Designing a minibinder against a bacterial imine deaminase

A cysteine sits in a surface loop of this bacterial reactive intermediate/imine deaminase, with a methionine and a glycine close by. That loop, a second loop and some acidic residues on neighbouring helices form the site for an 86-residue helical binder. Every structure and outcome here is computed, and none has been checked by experiment.

Target sequence: MKKITASSTAPAPAGTYSSGIVHGGFLFLAGQGPFDADGTMLCGSFAEQVRRTFANLEAVANAAGTSMSNAVRIGVYLNDMADWPEFNEVSKECLSEPYPARTAIQADLSGFLVEIDAIVALDGGN

Starting binder: VDVEVLELFRIFLEGFRAFVAEERARGLPEPDVEEAERLLRALEEVLERGAAAPPSGQREIEREIKALHKEVNRYATRVSKARERQ

Folding the sequences together gives this model.
């Protein structure tokens, strides 16, 4: 089991968790939100928040030697399910076909609009 | 009020402060500047009251925080979408 702690471009963990864990040929990514590396929340449109959130996941994936193009599953947490259609549209910019398996639910996110976690296959892992 | 609740809210306030600064640099119209400043003052006031509030006041502060989350996100979405159309 290999811990991926932080990258220089994604926020550091804010609690008792790792940004990512490598085990069994997969990277298990902690949830990311629309935050800069210094912990500043991006207050902007839903689409802008989604793009920042995926960028943070990508940074941790790159630190683990893989990328979000190898995502096999994502968990999506929306502050408001009315944003579900826009999530589908914007996520096409951030993901590659075949798209990962997905669960999307509504959750109170303490002010920001989207959080995403993921499971990512390691690059070259058979 | 719980320190962690206030810390998360302070992070939200600073995020909105940064958003307003960026939008003003892009030429945010004066009525939108006035509304942003009203929201910033409301956020600051709730943060100050929350810092001074006893534990018995926590539910009311959290209710005010949630209401401000909604107002700010509605504002930021409207402003951001108006900018994207330009």

In the starting model, the binder's first helix lays Phe12 against the target's Met41 and Gly111, Phe16 against Cys43, and Phe19 against Cys43 and Gly44. On its third helix, His69 and Asn73 meet the target loop from Ser110 to Leu113, while Ser80 and Glu84 hydrogen-bond to Ser45. The binder's Lys66, Lys81 and Arg83 form salt bridges with the target's Asp108, Glu86 and Glu48, respectively.

Each mutant is made from the best design so far, called the parent, and compared with it. Swaps are always in the binder.

1. Phe16 to Tyr and Glu84 to Arg. The modelled interface deteriorates sharply, leaving no reliable pose. In the parent, Phe16 rests on the target's Cys43, and Glu84 hydrogen-bonds to Ser45 near the like-charged Glu48. Arginine looks sensible beside that acid, whereas tyrosine adds a hydroxyl to a nonpolar contact, but their effects cannot be separated.

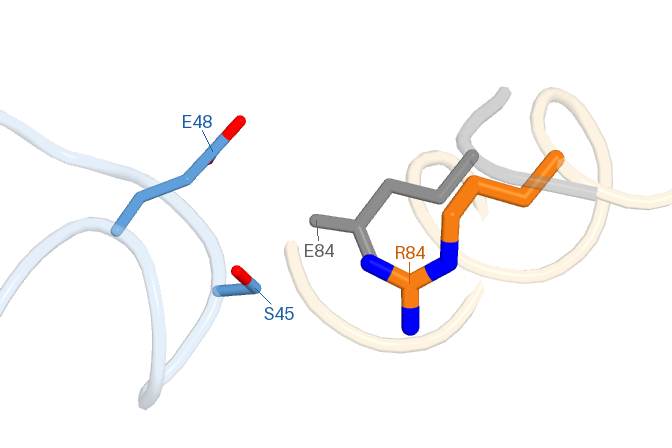
Glu84 to Arg, overlaid on the parent's pose near the target's Ser45 and Glu48, with the old side chain gray, the new one orange and target residues blue. Dashes in these pictures mark polar contacts in a single prediction; the text follows the consensus of the predictions, so the two can differ.

2. Gly15 to Tyr and Phe16 to Ile. This mutant falls far behind in the prediction and cannot be placed with confidence. Gly15 lies just within reach of the target's Thr40, Met41 and Cys43, so a large ring may not fit there. Isoleucine also removes the neighbouring aromatic contact with Cys43.

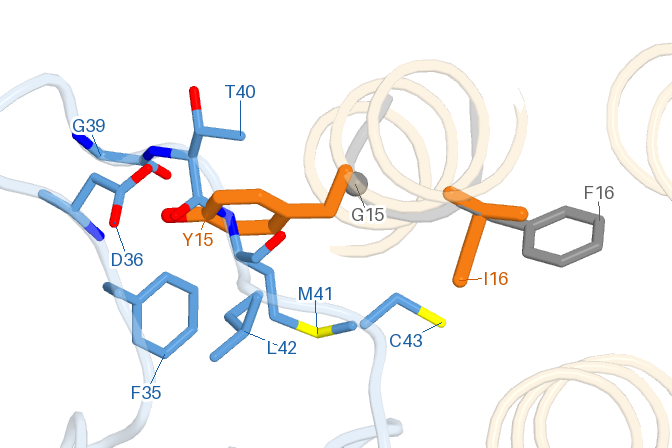
Gly15 to Tyr and Phe16 to Ile, overlaid on the parent's pose beside the target's Thr40, Met41 and Cys43.

3. Gly15 to Pro. The modelled interface deteriorates badly, with no dependable pose. Proline lacks the backbone NH that a helix uses for hydrogen bonding, and it adds bulk where glycine skims the target's Thr40, Met41 and Cys43. Distortion and crowding are both plausible causes.

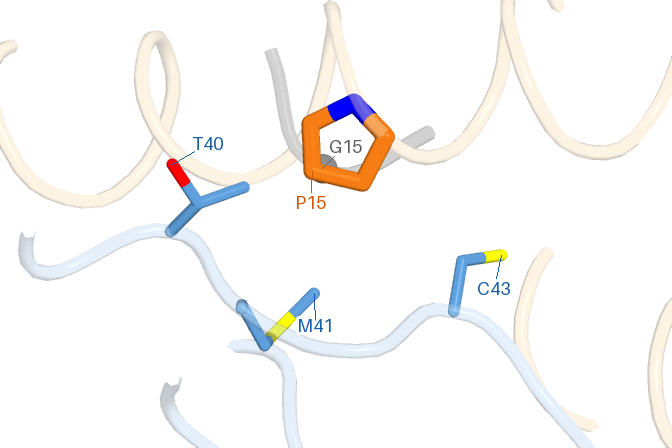
Gly15 to Pro beside the target's Thr40, Met41 and Cys43.

4. Thr77 to Arg. The modelled interface improves. Threonine only grazes the target's Ser45, while arginine reaches Asp83 and forms a salt bridge. A long, positive side chain appears to pick up an acid that a short one cannot reach, and this mutant becomes the parent.

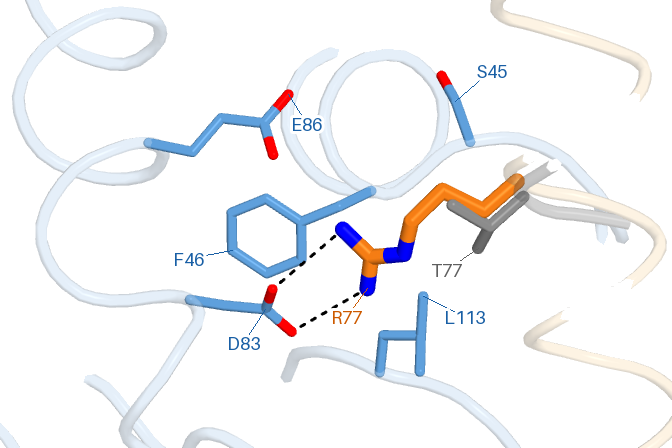
Thr77 to Arg near the target's Ser45, Asp83 and Leu113.

5. Phe12 to Asn, Gly15 to Val, Lys66 to Phe and Ser80 to Thr. The mutant comes out far behind in the prediction, without a trustworthy pose. The swaps remove the ring that lay on the target's Met41 and Gly111, add bulk at position 15, take away the lysine that paired with Asp108 at the start, and put a branch beside Ser45. Any of them could contribute.

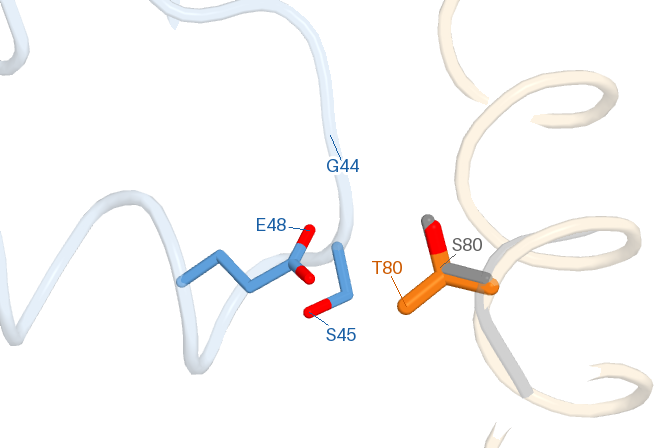
Ser80 to Thr, overlaid on the parent's pose near the target's Gly44, Ser45 and Glu48.

6. Arg77 to Val. The modelled interface deteriorates steeply. The salt bridge to the target's Asp83 disappears, and valine only brushes Gly44, Ser45, Phe46 and Leu113. The binder's Ala76 also loses its packing on Gly44. Valine seems to lack both the reach and the charge for this spot.

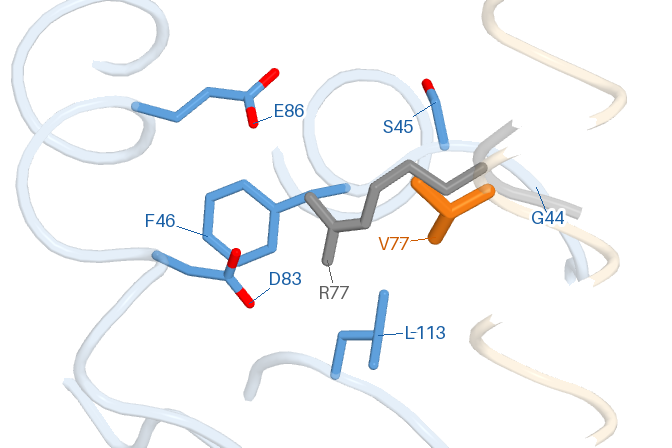
Arg77 to Val near the target's Ser45, Asp83 and Leu113.

7. Ile11 to Leu. In the prediction, this one comes out behind. Isoleucine lightly touches the target's Phe35, Gly39 and Met41, whereas leucine settles on Gly39, and the binder's Ala76 no longer packs on Gly44. A firmer local contact may come at the price of a slightly shifted fit elsewhere.

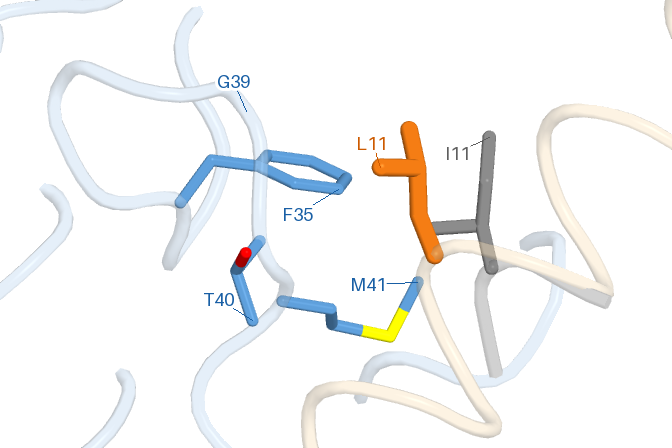
Ile11 to Leu beside the target's Phe35, Gly39 and Met41.

8. Phe19 to Ile and Lys66 to Arg. The modelled interface deteriorates so far that no convincing pose remains. Phe19 covers the target's Cys43 and Gly44, and a flat ring suits the exposed backbone of a glycine. Since arginine keeps the charge at 66, losing the ring is the likelier cause, though it is not tested alone.

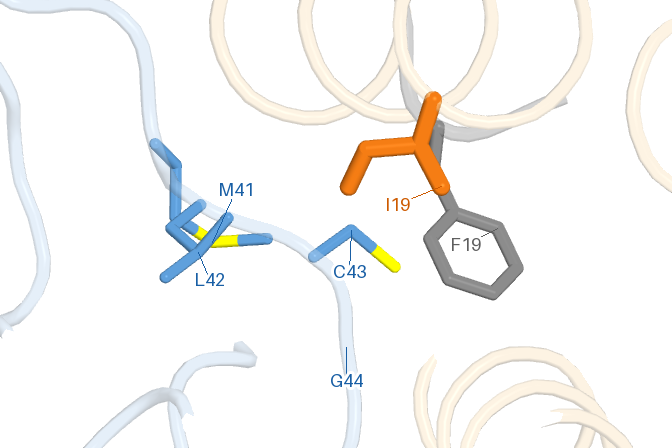
Phe19 to Ile, overlaid on the parent's pose beside the target's Cys43 and Gly44.

9. Glu4 to Met and Leu8 to Lys. The pair comes out ahead in the prediction. Position 4 has no lasting contact with the target in either form, and lysine packs on Ser110 as leucine did, so the contacts do not explain the gain. Both swaps make the binder less negative, which might suit an acidic site. They are carried forward.

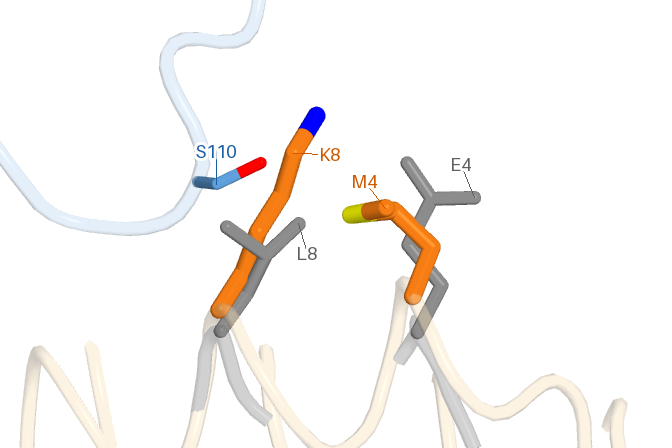
Leu8 to Lys and Glu4 to Met, with the target's Ser110.

10. Ser80 to Ala. The modelled interface is essentially unchanged. Serine packs on the target's Ser45 in this parent, while alanine just grazes Ser45 and Glu48. The hydroxyl appears dispensable, but the parent stays as it is.

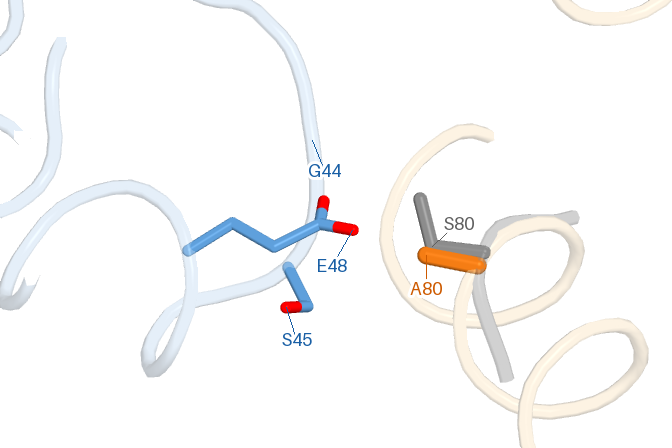
Ser80 to Ala near the target's Ser45 and Glu48.

11. Glu14 to Ala and Arg77 to Ile. This mutant lands far behind in the prediction. Position 14 makes no persistent target contact before or after. Isoleucine gives up the bridge to the target's Asp83 for faint contacts with Gly44, Ser45 and Leu113, and the binder's Phe19 comes off Gly44. The resemblance to the valine mutant points to position 77.

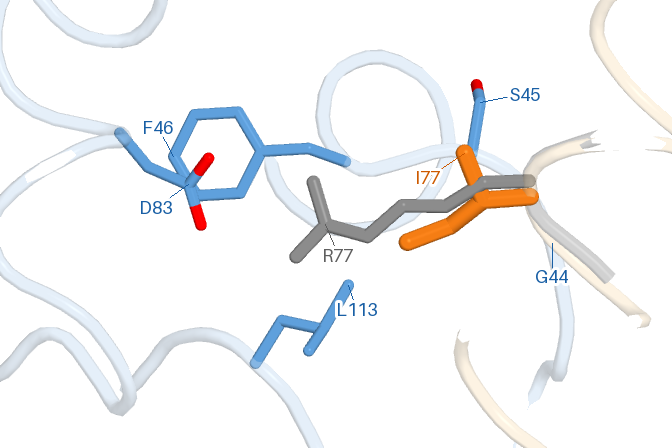
Arg77 to Ile near the target's Gly44, Ser45, Asp83 and Leu113.

12. Phe12 to Leu, Asn73 to Asp, Ala76 to Thr and Glu84 to Gly. The modelled interface deteriorates greatly. Leucine keeps the target's Gly111 but loses Met41. Aspartate packs on Leu113 without asparagine's hydrogen bond to the Gly111 backbone, perhaps because it has no amide to donate one. Thr76 touches Cys43 and Gly44 as lightly as alanine did, and Gly84 has no stable contact. The binder's Ile11 gains packing on Phe35 and Met41, and its His69 moves from Ser110 to Phe112, suggesting a shifted fit that no single swap can be blamed for.

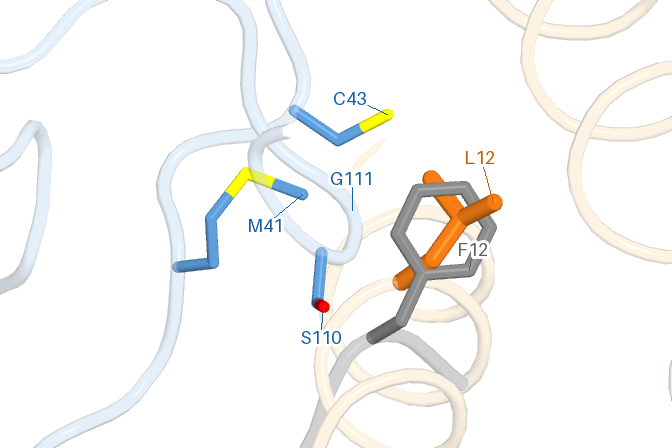
Phe12 to Leu beside the target's Met41 and Gly111.

13. Glu14 to Asp, Phe16 to Tyr, Ala76 to Leu and Glu84 to Ile. The prediction puts this mutant far behind. Leu76 now packs on the target's Cys43, but Tyr16 only skims that cysteine and the binder's Phe19 loses Gly44. The leucine may be crowding the rings away. Asp14 and Ile84 make no regular contact, and relieving the like-charge pairing with Glu48 does not rescue the design.

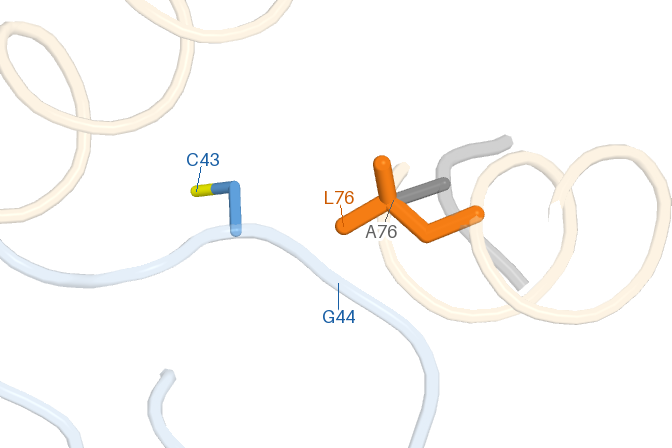
Ala76 to Leu beside the target's Cys43 and Gly44.

14. Phe19 to Ile and Arg83 to Tyr. The modelled interface deteriorates severely, and the binder's placement becomes uncertain. These swaps remove the ring over the target's Cys43 and Gly44, along with the charge that pairs with Glu48. Both Ile19 mutants fare alike, which strengthens the suspicion that this ring matters.

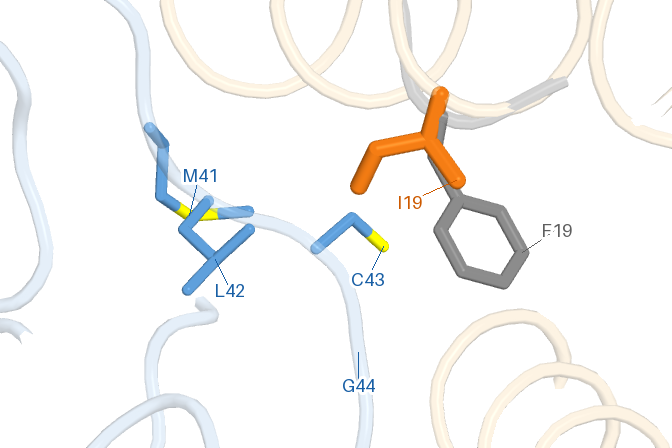
Phe19 to Ile, overlaid on the parent's pose near the target's Met41, Cys43 and Gly44.

15. Glu14 to Asn, Ala18 to Val, Ser80 to Ala and Arg85 to Ala. The modelled interface improves. Asn14 gains a light touch on the target's Thr40, Val18 grazes it as alanine did, Ala80 keeps the packing on Ser45, and position 85 stays out of contact. These small changes offer no clear explanation, and Ala80 made little difference by itself. All four pass into the new parent.

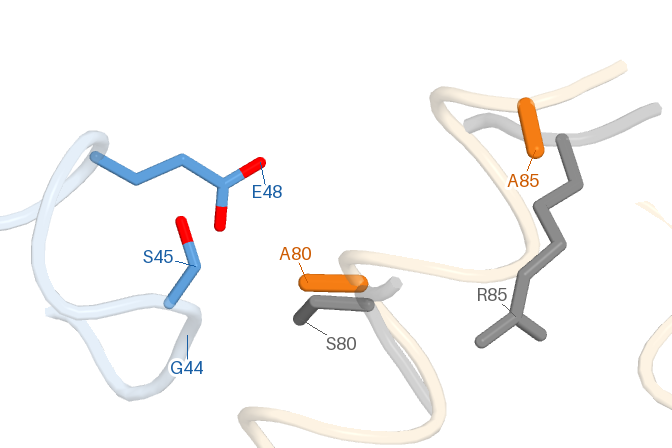
Ser80 to Ala and Arg85 to Ala, with the target's Gly44, Ser45 and Glu48.

16. Phe12 to Tyr and Arg77 to Thr. The mutant comes out behind in the prediction. Tyrosine keeps the packing on the target's Met41 and Gly111. Threonine loses arginine's bridge to Asp83 and its packing on Leu113, merely brushing Ser45 and Phe46, and the binder's Asn73 also leaves Leu113. This fits the other short residues at 77, though the tyrosine may share the cost.

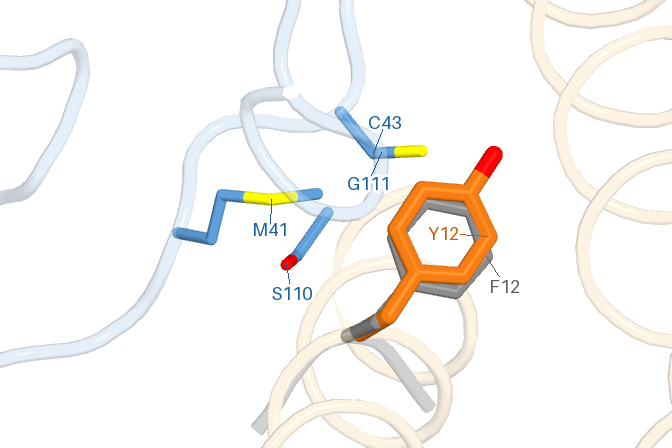
Phe12 to Tyr beside the target's Met41 and Gly111.

17. Lys8 to Leu and Phe12 to Tyr. The modelled interface deteriorates. Leucine packs on the target's Ser110, which lysine only grazes in this parent, and tyrosine retains Met41 and Gly111. The binder's Asn73 loses Leu113, as in the other Tyr12 mutant, so the hydroxyl may nudge the fit. Losing the lysine's charge could matter too.

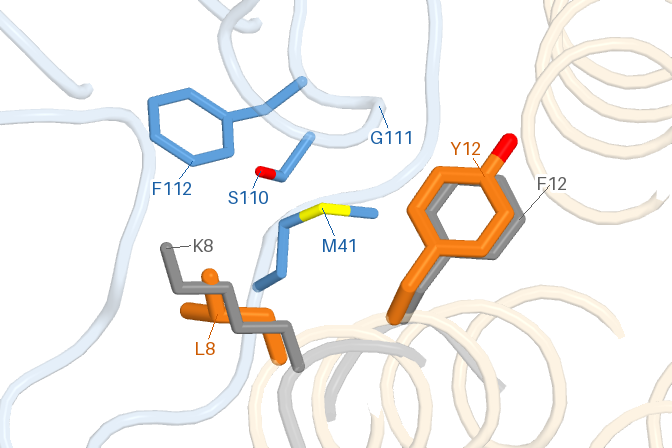
Phe12 to Tyr and Lys8 to Leu near the target's Met41, Ser110 and Gly111.

18. Val18 to Ala and His69 to Gln. Here the prediction leaves the mutant behind its parent. Position 18 keeps its faint contact with the target's Thr40. Histidine packs on Ser110 and Gly111, while glutamine keeps Gly111 and hydrogen-bonds to the Ser110 backbone. The new bond may be worth less than the ring, or the smaller residue at 18 may be responsible.

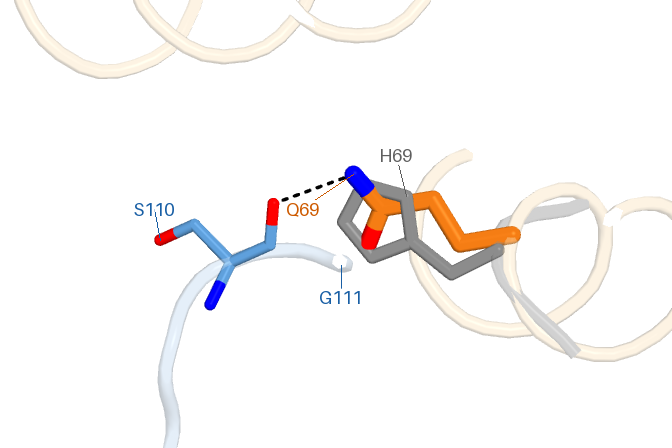
His69 to Gln beside the target's Ser110 and Gly111.

19. Asn14 to Met, Phe16 to Val, Phe19 to Leu and Glu84 to Gln. The modelled interface deteriorates drastically, with no credible pose. Both rings on the target's Cys43 give way to smaller aliphatic side chains, which probably cover the loop less well. The swaps near Thr40 and Glu48 cannot be judged separately.

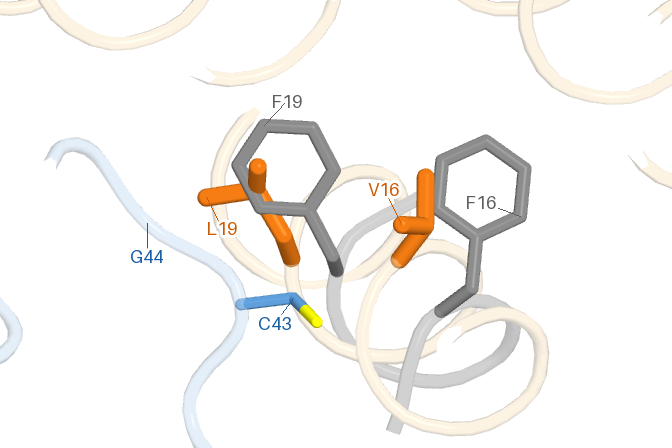
Phe19 to Leu and Phe16 to Val, overlaid on the parent's pose beside the target's Cys43 and Gly44.

The best design overall is mutant 15, which comes out far ahead of the start in the prediction and has a confidently modelled interface. It carries Met4, Lys8, Asn14, Val18, Arg77, Ala80 and Ala85.

Final binder: VDVMVLEKFRIFLNGFRVFVAEERARGLPEPDVEEAERLLRALEEVLERGAAAPPSGQREIEREIKALHKEVNRYARRVAKAREAQ

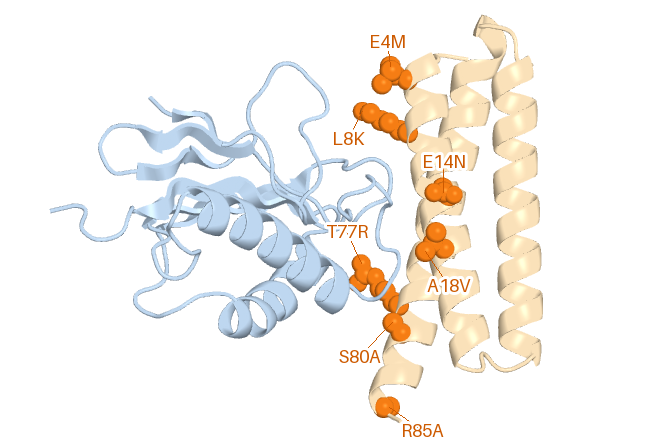
The final complex, with the target pale blue, the binder pale orange and side chains that differ from the start shown as orange spheres.

The predictions favor phenylalanines at binder positions 12, 16 and 19, covering the target's Met41, Gly111, Cys43 and Gly44. Every mutant that changes one falls behind, although always with other swaps present. They also favor small residues close to the cysteine loop: glycine at 15, alanine at 76, and alanine or serine at 80. Along the second loop, the preferred designs keep His69 against Ser110 and Gly111, and Asn73 hydrogen-bonded to the Gly111 backbone.

The clearest predicted preference is for a long, positive side chain at 77, where arginine reaches the target's Asp83. The binder's Arg83 supplies another salt bridge, to Glu48. The binder's Glu84 remains close to that same acid, yet no mutant replacing it comes out ahead. On this evidence, avoid short branched residues at 77, proline or added bulk at 15, and swaps that gain a local contact while loosening the packing over Gly44.